Scientist: The target is a bacterial protein described as a nucleotidyltransferase substrate binding protein like protein. Where does our 84-residue minibinder sit on it?

Target: MPERDEANLLALLDAARRIRRYVSEVSSADEFGSNELVFDATLMNLVVVGEMVSRLTPELRTQHPEIDWQRVKDMRNLIAHDYLGIDAEEVWQICQSDVPLLEAQLEAILRQVQAHKQ

Starting binder: SSEELERFLEEAEHVLETVPPETEDVADMQALVVRALIARREAASFASPAQAERLREVSRRLFARYLEVLDAVDEEEARRGRGQ

This is the structural model for those sequences.
């Protein structure tokens, strides 16, 4: 695995973990949408996730078809094109399901990388 | 600190007022957005209501600008792909 792919995977994992931490400060979609700091920080980190996917090599993405790379990019594009019209309930659902799944998948990939170095 | 916050706000406002989105570096904008989010959390312990409002507004403007810069990069890449 190229060294830059590992760095970008670590950045993705960090962003996914930050999203989960911020979202844990609220307990409903309504609370999520009304807490401006949590909402803005979550959106920024979703954009980072999509941006880091773009920096991964096509080879890495092909090796890991278990991750829906297009869906991850779509999350970033949703925010980038319509920030003011974002549906807080939709983002909340992404944070409750897609983000924890992505986090687990990234952890598994990074464990494989660590095992090959030893 | 309040002094560090003031310097950041002046820097960020300067960027927002004087630098065109199409000339911005994506990484530079991302760093500014991150610094603003960190400042919003830290400032909760010391900022006046006026400082907090100014910081919140700057933070929102930086994020909107970051999204504009990303769109400009995506459009340029699409043009290059078609021009090949």
């Amino acid at each position: 695995m190229p060294e830059r792919d590992e760095a970008n995977l670590l950045a993705l994992l960090d962003a996914a973990r930050r999203i989960r931490r911020y979202v844990s400060e609220v307990s409903s979609a309504d609370e999520f949408g009304s807490n401006e700091l949590v909402f803005d920080a979550t959106l920024m980190n979703l954009v980072v996730v999509g941006e880091m996917v773009s920096r991964l090599t096509p080879e890495l993405r092909t090796q890991h078809p278990e991750i829906d790379w297009q869906r991850v990019k779509d999350m970033r594009n949703l925010i980038a094109h319509d920030y003011l019209g974002i549906d807080a309930e939709e983002v909340w659902q992404i944070c409750q399901s897609d983000v924890p799944l992505l986090e687990a998948q990234l952890e598994a990939i990074l464990r494989q990388v660590q095992a090959h170095k030893q | 600190s309040s002094e560090e916050l003031e310097r950041f706000l002046e820097e960020a406002e300067h960027v927002l007022e004087t630098v065109p989105p199409e000339t911005e570096d994506v990484a530079d904008m991302q760093a500014l957005v991150v610094r603003a989010l960190i400042a919003r959390r830290e400032a909760a312990s010391f900022a006046s209501p006026a400082q907090a409002e100014r910081l919140r507004e700057v933070s929102r403007r930086l994020f909107a600008r970051y999204l504009e810069v990303l769109d400009a990069v995506d459009e340029e890449e699409a043009r290059r792909g078609r021009g090949q």

Colleague: Its second and third helices lie against a mostly helical surface of hydrophobic and charged residues. Every structure and outcome here is computed, and none is measured in an assay.

Scientist: What happens with V to I at binder position 33, which touches target M44?

Colleague: That mutant scores far below the start and has no reliable docked position. The extra carbon may crowd the interface.

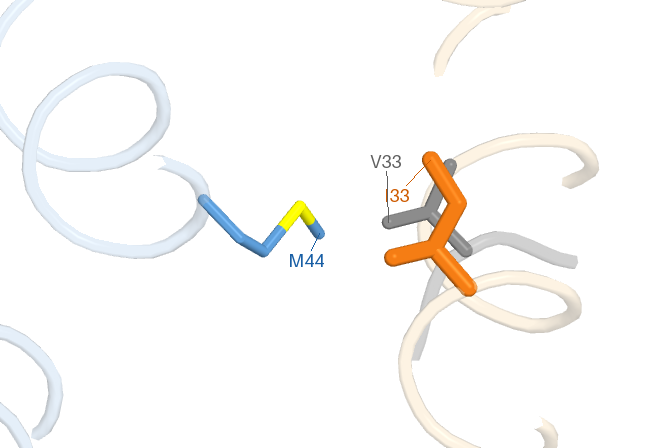
V to I at position 33 beside target M44, with the old side chain gray, the new one orange and the target's blue. The close-ups each come from a single predicted structure, whose polar contacts are dashed; some don't hold up in repeat predictions, and the text doesn't count them.

Scientist: And Y to Q at position 66, which rests on target V47?

Colleague: Predicted binding is greatly reduced, and the binder's placement becomes uncertain. Polar glutamine probably covers valine poorly compared with a ring.

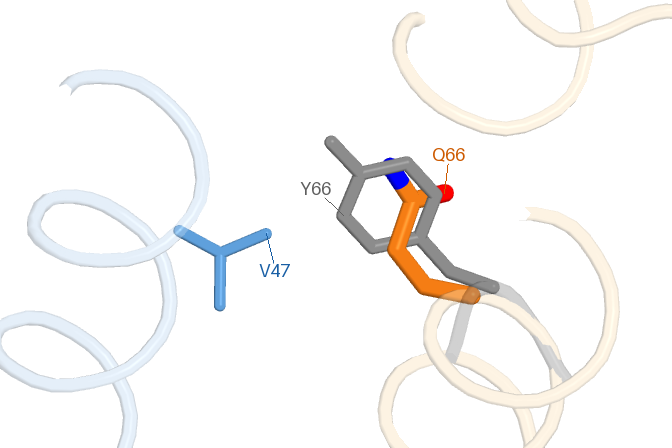
Y to Q at position 66, overlaid on the earlier pose, with target V47.

Scientist: What about V to S at position 34, another neighbor of target M44?

Colleague: It scores above the start and becomes the running best. Serine only grazes M44, while binder Q30 gains contact with target V48. A smaller residue may let helix 2 settle better.

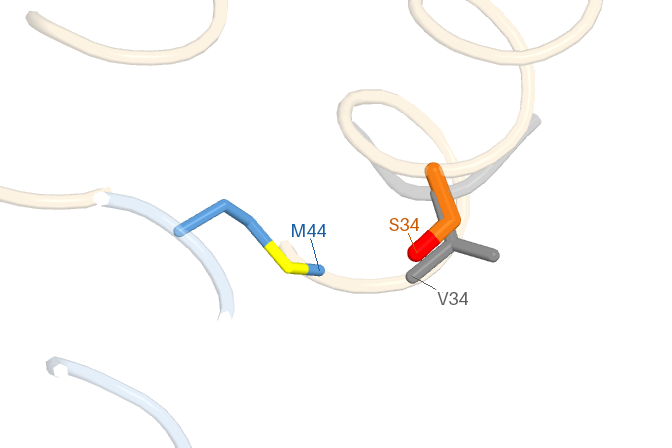
V to S at position 34, with target M44.

Scientist: With that serine kept, how does V to I at position 33 fare against target M44?

Colleague: It is disfavored by the calculation. Isoleucine still meets M44, but target D40 loses its contact with binder L37 and its salt bridge with binder R60. Again, added bulk may displace the helix.

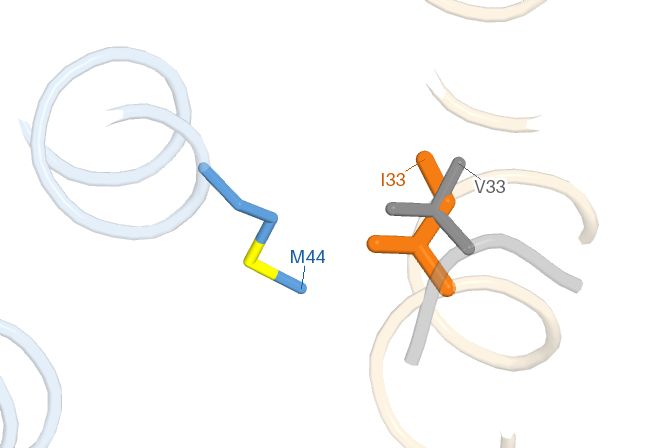
V to I at position 33, with target M44.

Scientist: Suppose we change that partner of target D40, with R to Y at position 60?

Colleague: This is expected to hurt greatly. Tyrosine hydrogen-bonds to target E36 and D40, and binder R41 reaches target Y22, but these apparently cannot replace a positive charge beside two acids.

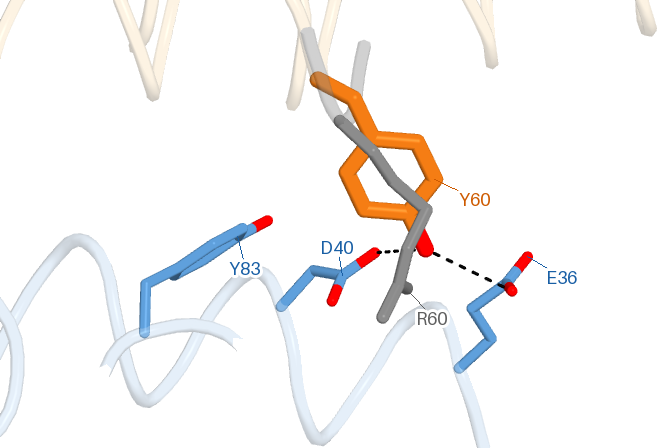
R to Y at position 60, with target E36, D40 and Y83.

Scientist: Take V to F at position 33, R to N at position 41 and F to Y at position 63 together. On the target, the valine touches M44, the arginine E25 and L37, and the phenylalanine L43, M44, V47, I79 and Y83.

Colleague: The mutant scores far below the running best, without a dependable binding arrangement. Crowding or losing the E25 salt bridge could contribute, but no single change can be blamed.

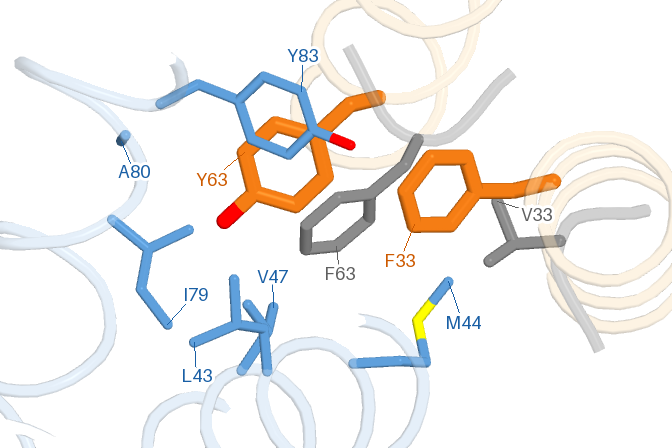
F to Y at position 63 and V to F at position 33, with target residues including M44, V47 and Y83.

Scientist: How about L to M at position 67, which lies against target V47, A80 and Y83?

Colleague: Predicted binding drops sharply. Methionine keeps only V47, and binder R60 loses its bridge to target D40. Branched leucine probably fills this patch better.

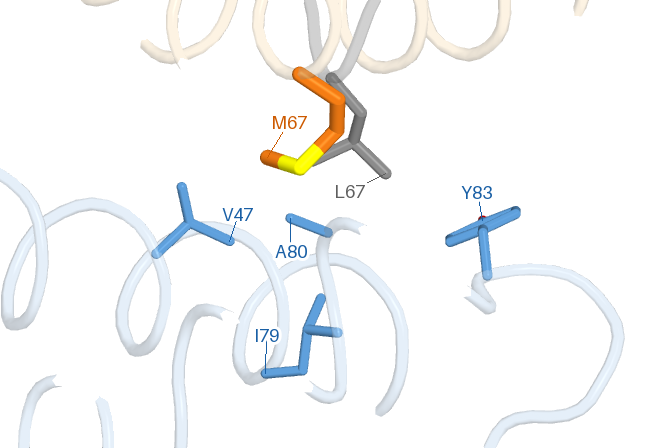
L to M at position 67, with target V47, I79, A80 and Y83.

Scientist: And Q to F at position 30, next to target V48?

Colleague: The calculation strongly disfavors it. The ring touches target M44 and V48, but binder R41 loses contact with target L37, as does binder L70 with target E51. Fitting the ring may shift both helices.

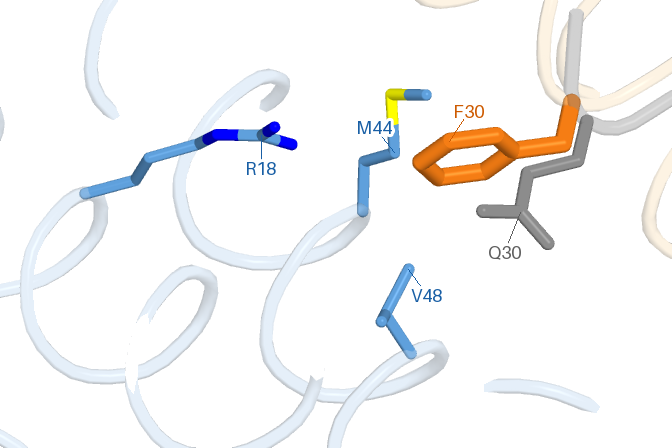
Q to F at position 30, with target R18, M44 and V48.

Scientist: What of F to Y at position 63, L to F at position 67 and L to M at position 70? The first two share target V47 and Y83, and the third touches target E51.

Colleague: Together they greatly reduce predicted binding, leaving no trustworthy placement. Helix 3 may become overpacked, though the individual effects are unresolved.

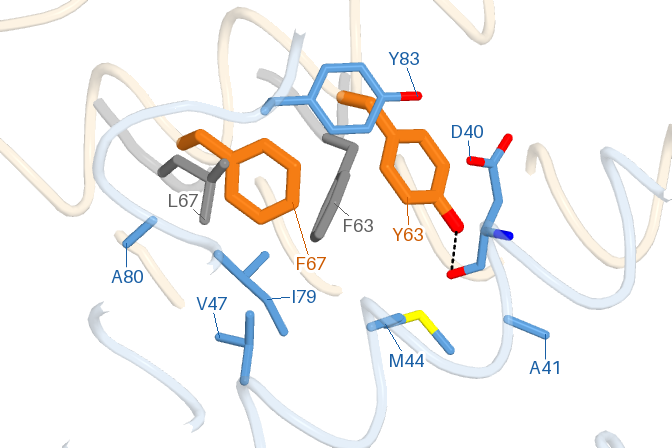
F to Y at position 63 and L to F at position 67, with target residues including M44, V47 and Y83.

Scientist: Back beside target V48, what does Q to N at position 30 do?

Colleague: It scores below the running best. Asparagine only brushes target M44 and V48, and the bridge from binder R60 to target D40 disappears. Glutamine seems to offer reach without a ring's bulk.

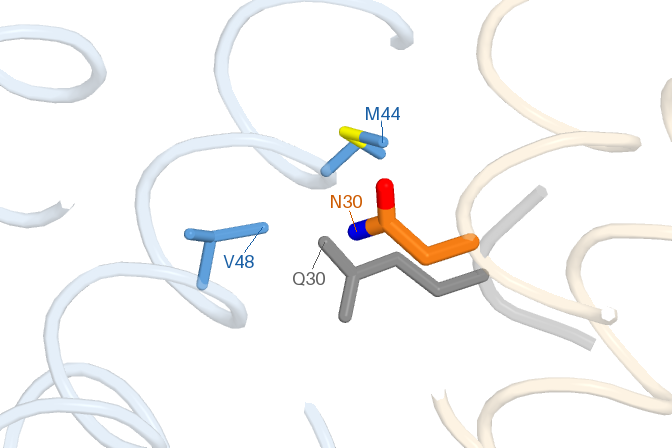
Q to N at position 30, with target M44 and V48.

Scientist: And R to E at position 56, which forms a salt bridge with target E36?

Colleague: That is expected to hurt badly. Glutamate sits near E36, probably repelling it, and binder R60 loses its pairing with target D40.

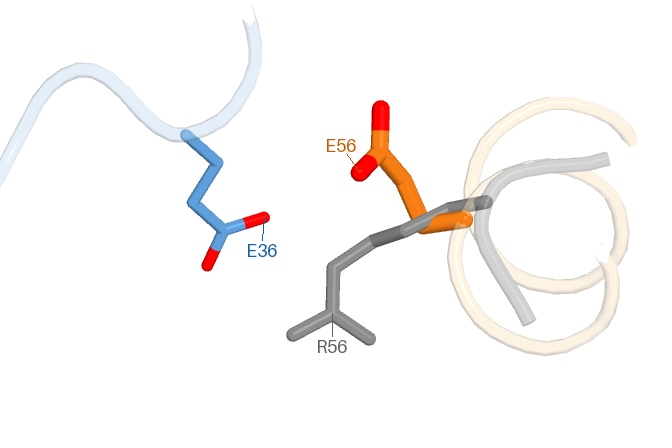
R to E at position 56, with target E36.

Scientist: Consider R to L at position 40. The arginine leans on target L37 and pairs with target D40.

Colleague: Predicted binding is much reduced, and the docking is uncertain. Leucine can offer hydrophobic contact but no salt bridge, which is probably the trouble.

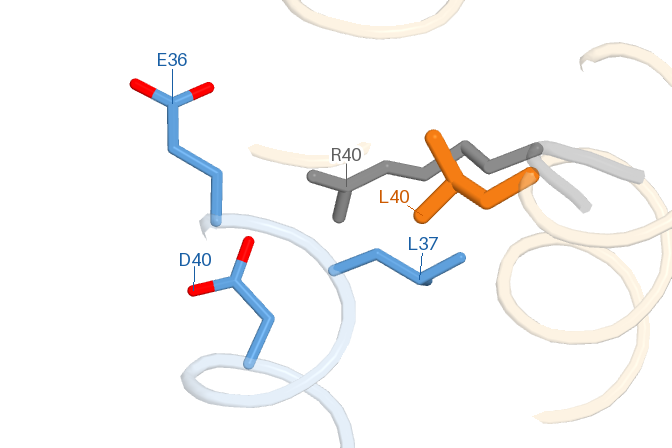
R to L at position 40, overlaid on the earlier pose, with target E36, L37 and D40.

Scientist: What about L to K at position 70, which touches target E51?

Colleague: It scores far below the running best, with no reliable placement. Although lysine could in principle pair with glutamate, leucine's nonpolar packing may matter more here.

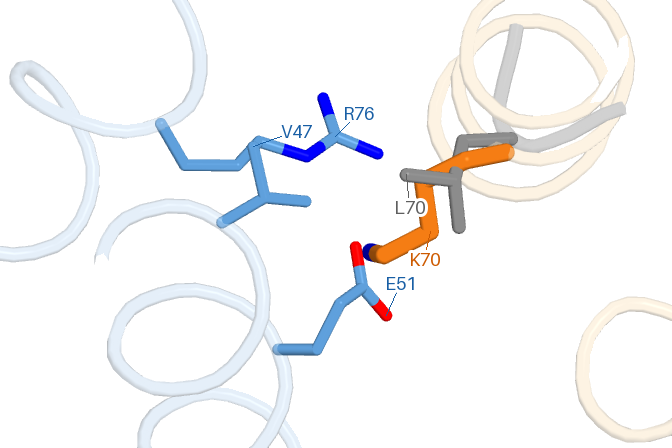
L to K at position 70, overlaid on the earlier pose, with target V47, E51 and R76.

Scientist: Now combine L to Q at position 37, R to P at position 60 and Y to L at position 66. On the target, the leucine touches D40, A41 and M44, the arginine D40, and the tyrosine V47.

Colleague: The combination is heavily disfavored, and no convincing complex emerges. Proline may disrupt helix 3 while removing a salt bridge, and the others may weaken packing, but their shares are unknown.

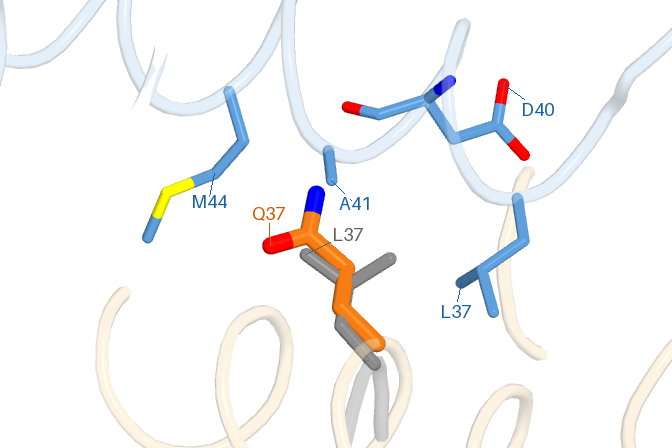
L to Q at position 37, overlaid on the earlier pose, with target L37, D40, A41 and M44.

Scientist: How does R to M at position 40 fare, replacing the arginine on target L37 and D40?

Colleague: It scores far below the running best and cannot be placed with confidence. Both nonpolar replacements lack arginine's charge, suggesting that the salt bridge matters.

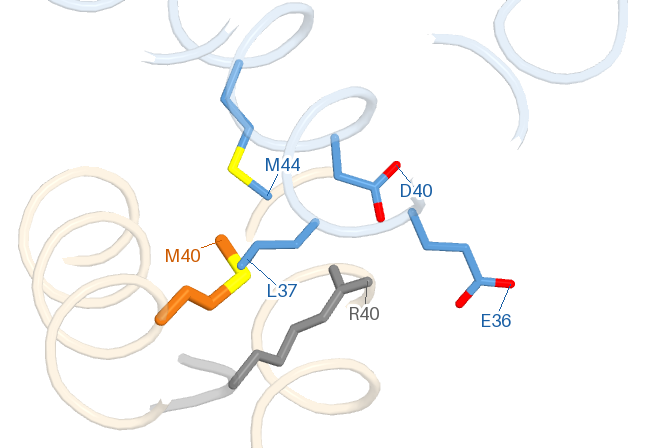
R to M at position 40, with target E36, L37, D40 and M44.

Scientist: And D to L at position 71, which has no consistent contact with the target?

Colleague: Predicted binding is improved, making this the running best. Leucine meets target A80 and H81, and binder R60 gains a hydrogen bond to target Y83, though binder F63 loses target V47 and I79. Leucine likely extends the hydrophobic face of helix 3.

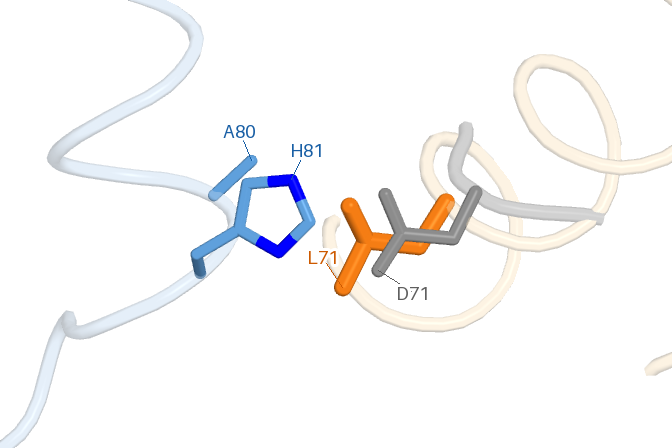
D to L at position 71, with target A80 and H81.

Scientist: Keeping that, what about V to P at position 26, A to D at position 27 and A to I at position 72? None of the old residues consistently touches the target.

Colleague: The calculation favors this mutant, and all three changes are kept. Binder D27 forms a salt bridge with target R55, and binder L67 gains target I79, while positions 26 and 72 still make no lasting contact. The new charge pair is a plausible cause, but no mutant isolates it.

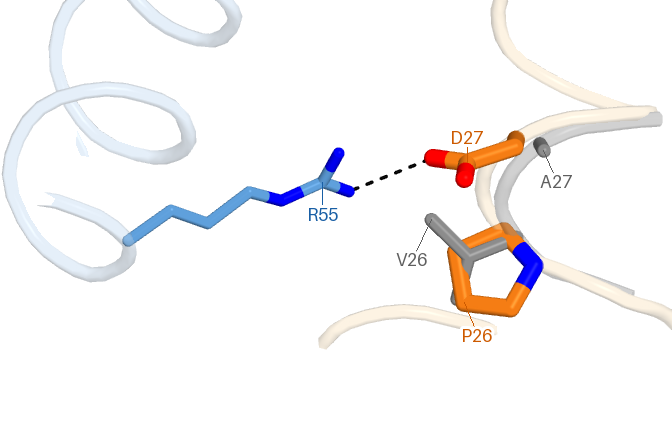
A to D at position 27 and V to P at position 26, with target R55.

Scientist: Which design is best overall?

Colleague: That one, carrying P26, D27, S34, L71 and I72. It scores far above the start, and its interface is confidently predicted.

Final binder: SSEELERFLEEAEHVLETVPPETEDPDDMQALVSRALIARREAASFASPAQAERLREVSRRLFARYLEVLLIVDEEEARRGRGQ

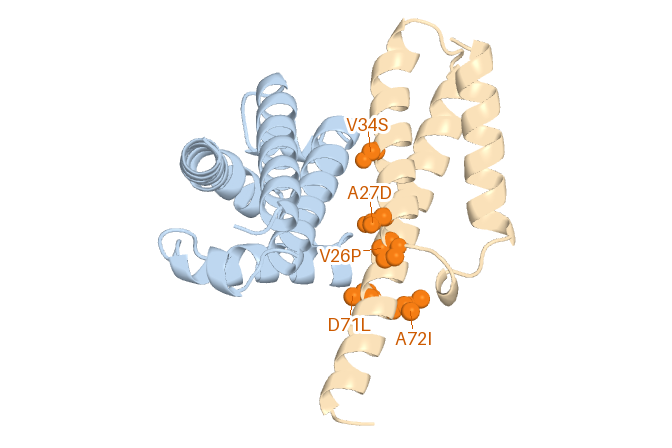
The final complex, with the target pale blue, the binder pale orange and side chains that differ from the start as orange spheres.

Scientist: So what does this target want from a binder?

Colleague: The predictions favor a closely fitted hydrophobic center bordered by complementary charges. Binder V33, L37, F63, Y66 and L67 cover the patch around target M44, V47 and Y83, and leucines at binder positions 70 and 71 extend the contact. Helix 2 does best with glutamine at 30, valine at 33 and a small serine at 34.

Binder arginines at 40, 56 and 60 meet target E36 and D40, and every replacement tried is strongly disfavored. The model also pairs binder R41, D27 and D74 with target E25, R55 and R76, respectively, though their separate contributions are untested.

The predictions argue against extra bulk at binder positions 30 and 33, a shorter side chain at 30, methionine at 67, glutamine at 66, lysine at 70, and removing or reversing the positive charges that face the target's acidic pair.